# Reading a minibinder's interface with CVH13_00338

The target is the nucleoid-associated protein CVH13_00338 from Dehalococcoides.

Target sequence: MNMNMIKQAMELKSKLDKAQKELAKIVVETESAKGAIKIKMNGQQKVLSLSISSEIINPAKPKDLENALTKAFNDAYEETKKEGSKQMQGLIGDVKIPGLM

Starting binder: SEEERYKGYEKLFLDLVRLLRKFIKMSNRVGDGKLEPFKRNHERLLAFYEGLAREFKRERIAARRAAEAAQ

Here is the predicted structure of the unmutated complex.
Amino acid sequence: MNMNMIKQAMELKSKLDKAQKELAKIVVETESAKGAIKIKMNGQQKVLSLSISSEIINPAKPKDLENALTKAFNDAYEETKKEGSKQMQGLIGDVKIPGLM
Amino acid sequence: SEEERYKGYEKLFLDLVRLLRKFIKMSNRVGDGKLEPFKRNHERLLAFYEGLAREFKRERIAARRAAEAAQ
Repeated sequence: MNMNMIKQAMELKSKLDKAQKELAKIVVETESAKGAIKIKMNGQQKVLSLSISSEIINPAKPKDLENALTKAFNDAYEETKKEGSKQMQGLIGDVKIPGLM
Repeated sequence: SEEERYKGYEKLFLDLVRLLRKFIKMSNRVGDGKLEPFKRNHERLLAFYEGLAREFKRERIAARRAAEAAQ
């Protein structure tokens, strides 16, 4: 078997594992309802904080709060994907296929 | 054993495939033409390591059958 390919695969896996950990350091903040809802999320898509202003809390219309939250979470997921993709492509964009160099 | 060694290589390449699929999934959302060379490179790597995982799966199975035949 080609031991050079195994070594290169192990090195690539180590590089990707390290890059996965670096995703946790990317922080995105999104807003909805004119800033009444703020969400911080990291590149591993963990929610770091949630802020809700009392002005959007209306017991007679819970759907308004639910819709604003849904938008903020979806926006945060999309922004973390964009930022994470940029970092990963810079890291592995020129990795060559082993044995084809 | 030979079967265990091939199983280890199979796992290494399957782990790589899983990681590469994550990165391809991330880049598919960008929609920027400047990212096409990077996306294409990831897809080539994915196909390459998927092929190696299949090859070592076949070697693992063959090694198991050879050991059973020798008993």

Every structure and binding outcome here is computed rather than measured.

## The target-facing sides of both binder helices

Binder F48, on helix 2, rests against target M5, I97 and P98. True or false: would F48Y outperform the starting design?

Prediction: True, and it becomes the current lead. Tyrosine keeps only target P98, which neighboring binder Y49 stops touching. These contacts do not explain the gain.

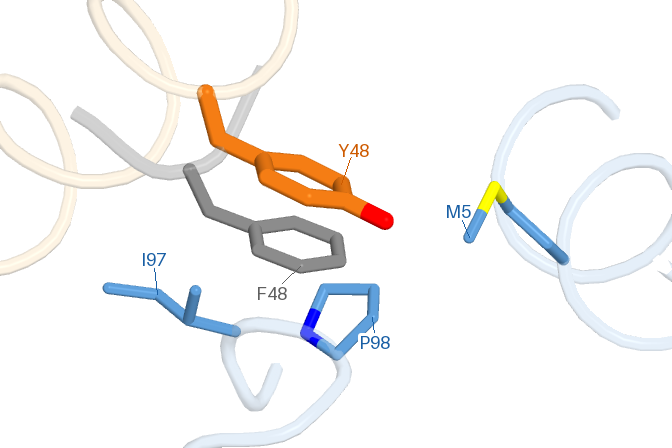
F48Y beside target M5, I97 and P98, with the old side chain gray, the new one orange and target residues blue. Only one of the repeated predictions is pictured each time, with dashes for its possible hydrogen bonds; the description keeps to bonds found in a majority of the models.

Binder M26, on helix 1, lies against target L23, G84 and S85. How does M26L change binding?

Prediction: It leaves binding about as is, so methionine stays. Leucine only grazes target L23 and M88, suggesting that methionine's packing contributes little.

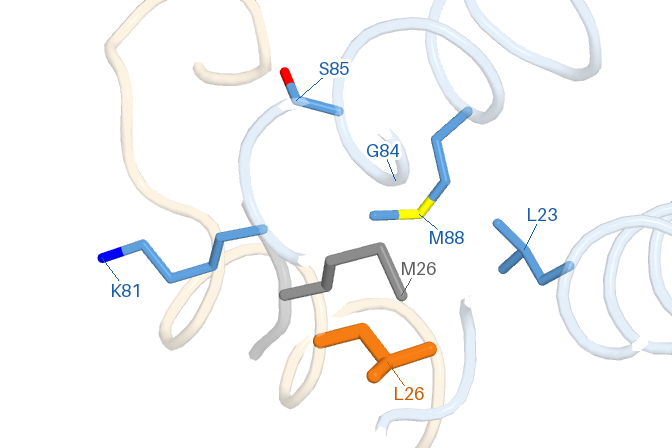
M26L near target L23, K81, G84, S85 and M88.

Binder L16, also on helix 1, meets A9, L12 and K13 on a target helix. Does L16D compromise recognition?

Prediction: Yes, severely, and leucine stays. The binder can no longer be placed reliably on the target. Burying a charged carboxylate against this largely nonpolar patch is probably too costly.

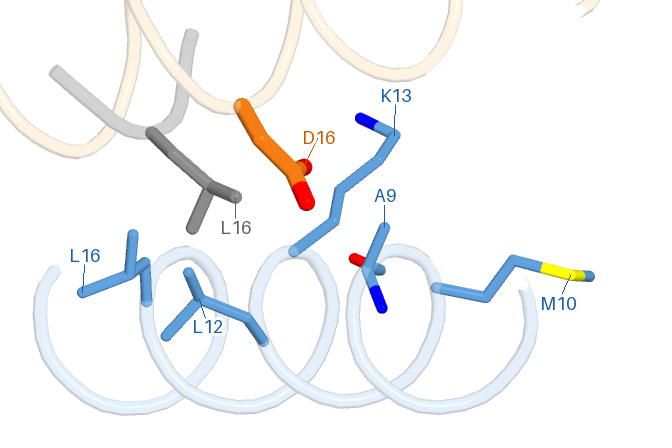
L16D near target A9, M10, L12, K13 and L16.

Binder Y48 touches P98 in the target's C-terminal loop. Would Y48V bind less well than the current lead?

Prediction: No, about as well, and tyrosine remains. Valine makes no lasting contact, and binder F38 and H42 lose target Q89 and I92, respectively. A ring at position 48 appears dispensable.

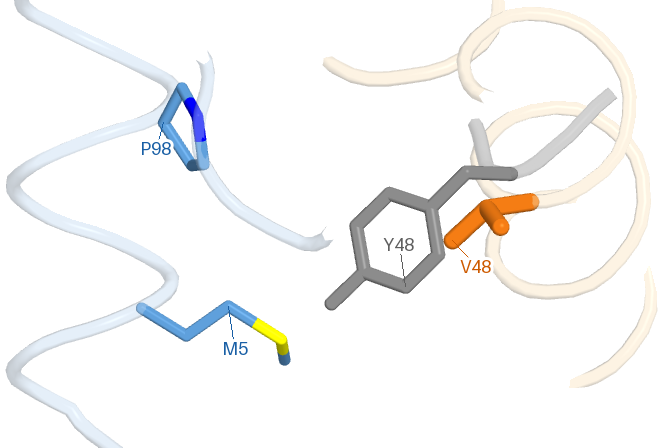
Y48V beside target M5 and P98.

Binder Y49 leans on target A9 and L12. Should we expect Y49R to keep, gain or lose binding?

Prediction: It is likely to lose binding, so it is dropped. Arginine finds no stable partner, and binder H42 leaves target I92. A positive charge plausibly suits this nonpolar surface poorly.

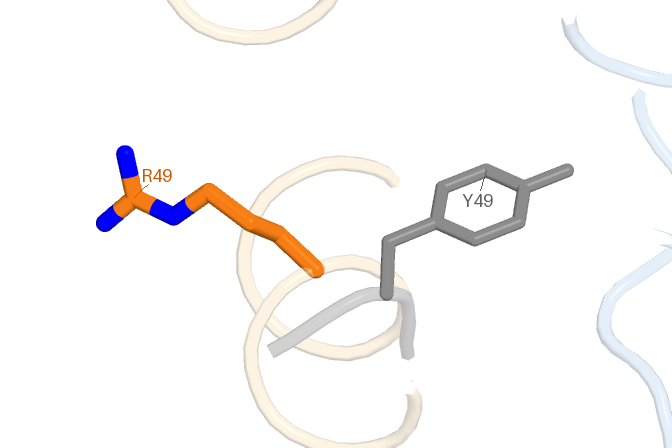
Y49R, with the old binder laid onto the new pose and no target residue close enough to draw.

## Around the target helix bearing M88 and I92

Binder F38, on helix 2, contacts target Q89 and G93. True or false: would F38I outperform the current lead?

Prediction: True, and the mutation is carried forward. Isoleucine keeps those partners and adds target I92. Binder D32 gains a hydrogen bond to target S85, while binder F23 and M26 lose some packing. The compact, branched side chain may fit better at the end of this target helix.

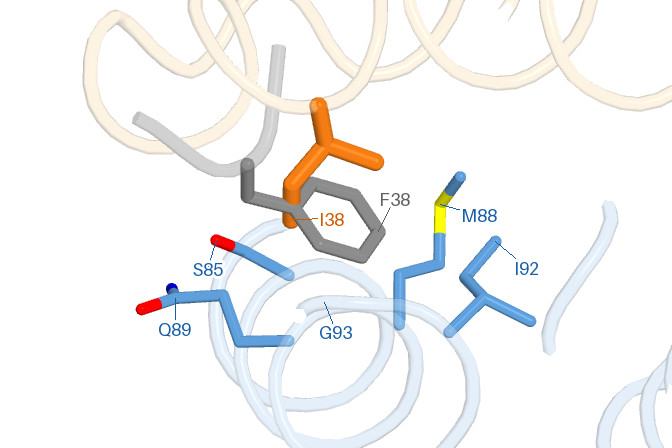
F38I near target S85, M88, Q89, I92 and G93.

Binder S27, on helix 1, only brushes target M88. What does S27M do to binding?

Prediction: It boosts binding and joins the current lead. Methionine reaches target I92, and binder V30 shifts from target K81 to M88. The longer, nonpolar side chain probably fills space that serine leaves open.

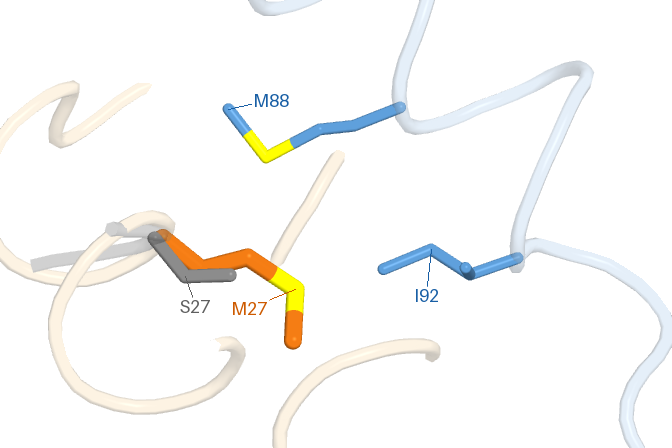
S27M beside target M88 and I92.

Binder M26 now just skims target L23 and M88. Does M26L compromise recognition in this setting?

Prediction: No, recognition is essentially unaffected, and methionine again stays. Leucine settles against target Q44 and M88, so this position seems to accept either nonpolar shape.

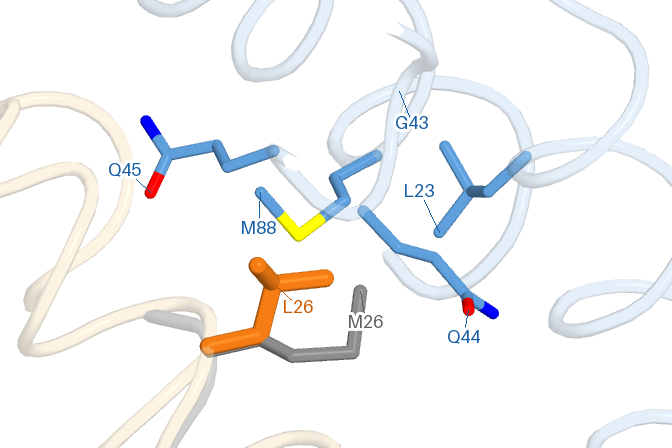
M26L near target L23, G43, Q44, Q45 and M88.

## Across the target's helices and C-terminal loop

Binder Y49 still rests on target A9 and L12. Would Y49W bind less well than the current lead?

Prediction: No, about as well, so tyrosine is retained. Tryptophan holds the same partners and adds target Q8. There seems to be room for a larger ring, but no reward.

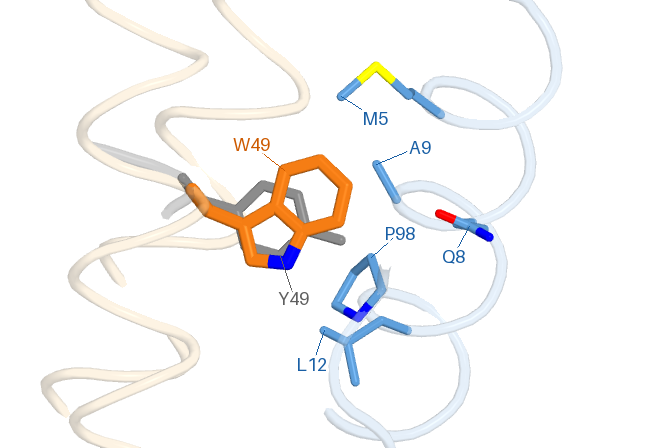
Y49W near target M5, Q8, A9, L12 and P98.

Binder V30, late in helix 1, touches target M88. Is V30F expected to keep, gain or lose binding?

Prediction: It is likely to keep it, and valine stays. Phenylalanine covers target G84 as well as M88, but valine may already supply the useful packing.

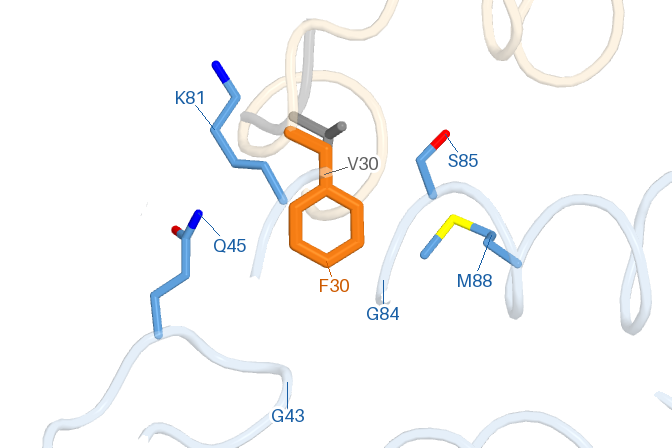
V30F near target K81, G84, S85 and M88.

Return to binder L16, seated against target A9, L12 and K13. True or false: would L16Q outperform the current lead?

Prediction: False, it would fall far behind, and leucine stays. Glutamine retains only target A9, while binder L12 and D15 lose their packing against target K13. Since neutral glutamine and charged aspartate both fare badly, the likely problem is polarity itself.

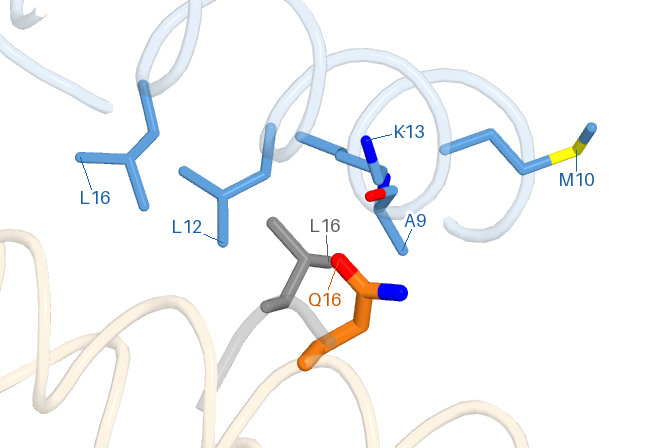
L16Q near target A9, M10, L12, K13 and L16.

Binder Y48 sits against target P98. How does the reversal Y48F change binding?

Prediction: It leaves binding about where it is, and tyrosine remains. Phenylalanine touches target M5 and P98. Tyrosine's earlier advantage does not reappear, so it may depend on the rest of the binder.

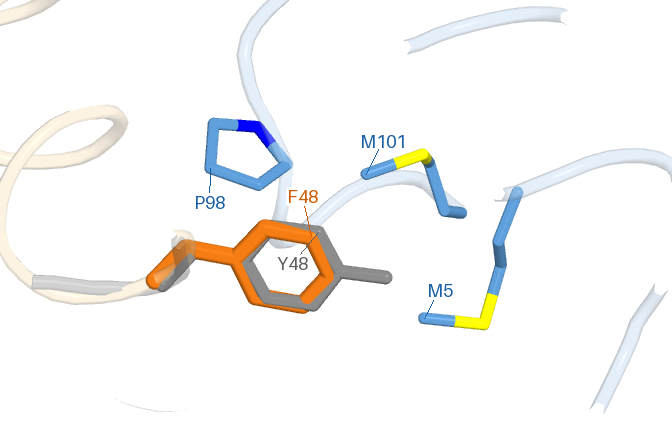
Y48F beside target M5, P98 and M101.

Binder F23, on helix 1, spans target L16, A19, Q20, L23 and I92. Does F23L compromise recognition?

Prediction: No, recognition improves, and this variant becomes the current lead. Leucine keeps target L16, Q20 and I92. Binder M27 gains target M88, and binder D15 forms a salt bridge with target K13. A smaller side chain may let the whole helix seat more comfortably.

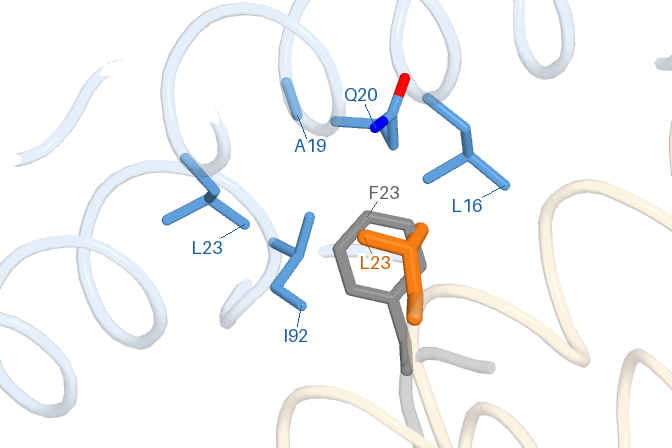
F23L among target L16, A19, Q20, L23 and I92.

Consider again the ring of binder Y49, against target A9 and L12. Would Y49I bind less well than the current lead?

Prediction: No, about as well, and tyrosine stays. Isoleucine, like arginine, has no consistent target contact. Arginine's penalty therefore probably reflects its charge more than the missing ring.

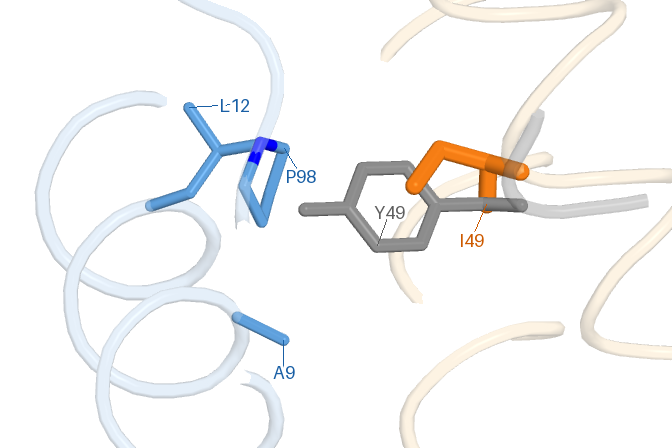
Y49I near target A9, L12 and P98.

## The target's N-terminal stretch and the patch around G93

Binder Y9, early in helix 1, contacts target M1 and I6. Should Y9F keep, gain or lose binding?

Prediction: It is likely to keep it, leaving the current lead unchanged. Phenylalanine holds target I6 but not M1, suggesting that the hydroxyl adds little.

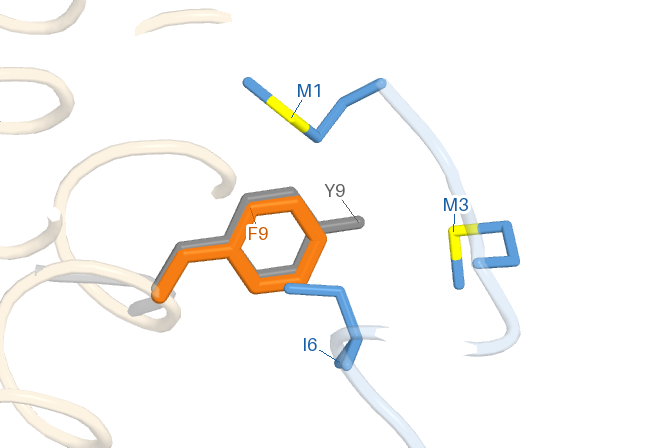
Y9F beside target M1, M3 and I6.

Binder D15 lies against target K13 and pairs with its charge. True or false: would D15E outperform the current lead?

Prediction: False, the two would roughly tie, so aspartate stays. Glutamate preserves both the packing and the salt bridge, presumably because the flexible lysine accommodates either length.

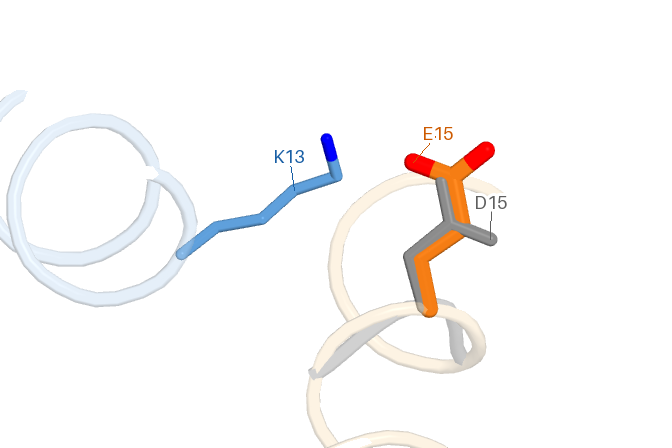
D15E beside target K13.

Binder I38 nestles against target Q89, I92 and G93. What does I38Q do to binding?

Prediction: It erodes binding sharply, and isoleucine stays. Glutamine keeps only target G93, while binder L23 loses target I92 and binder L45 loses target V95. A polar amide probably unsettles this hydrophobic cluster.

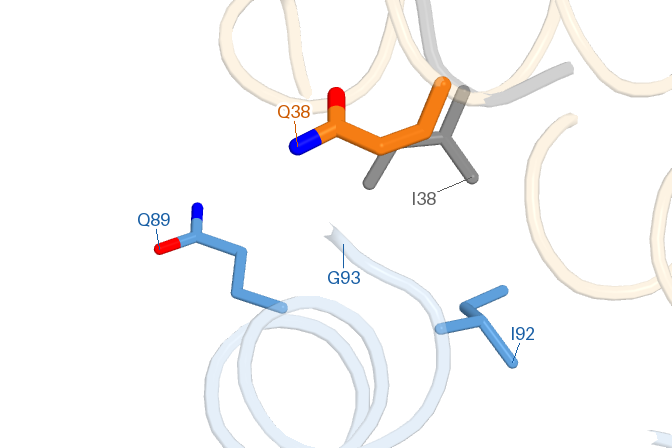
I38Q near target Q89, I92 and G93.

Binder Y9 still meets target M1 and I6. Does removing its ring with Y9I compromise recognition?

Prediction: No, recognition is about the same, and tyrosine remains. Isoleucine touches target I6, although binder F13 no longer does. Aromatic character seems unnecessary here.

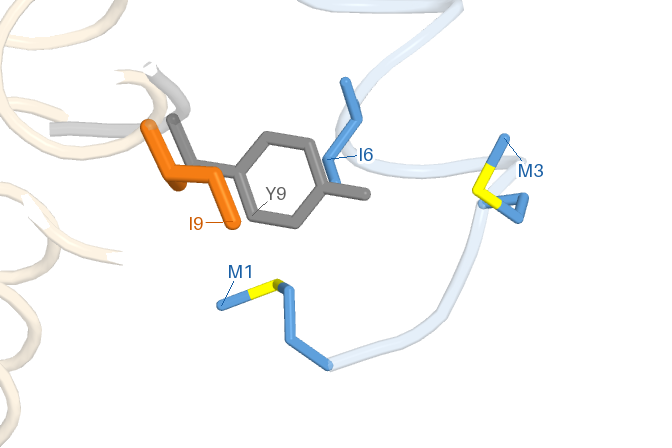
Y9I beside target M1, M3 and I6.

## The whole interface

The best variant in the series combines F23L, S27M, F38I and F48Y. It is predicted to bind far better than the starting design, with a confidently modelled interface.

Final binder: SEEERYKGYEKLFLDLVRLLRKLIKMMNRVGDGKLEPIKRNHERLLAYYEGLAREFKRERIAARRAAEAAQ

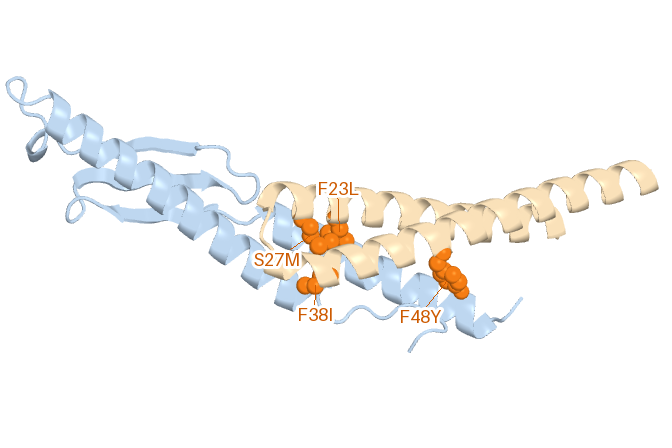
The final complex, with the target pale blue, the binder pale orange and side chains that differ from the start as orange spheres.

What does this target want from a binder? The predictions favor well-fitted aliphatic side chains: leucine at binder position 16 against target A9, L12 and K13, and binder L23, M27 and I38 gathered around target I92. Fit seems to matter more than bulk, since positions 23 and 38 favor something smaller than phenylalanine, while 27 favors methionine over serine.

The predictions are more permissive at binder positions 9, 26, 30, 48 and 49, which accept other hydrophobic side chains, and either acid at 15 can pair with target K13. They argue against polar or charged residues at binder position 16, glutamine at 38 and arginine at 49.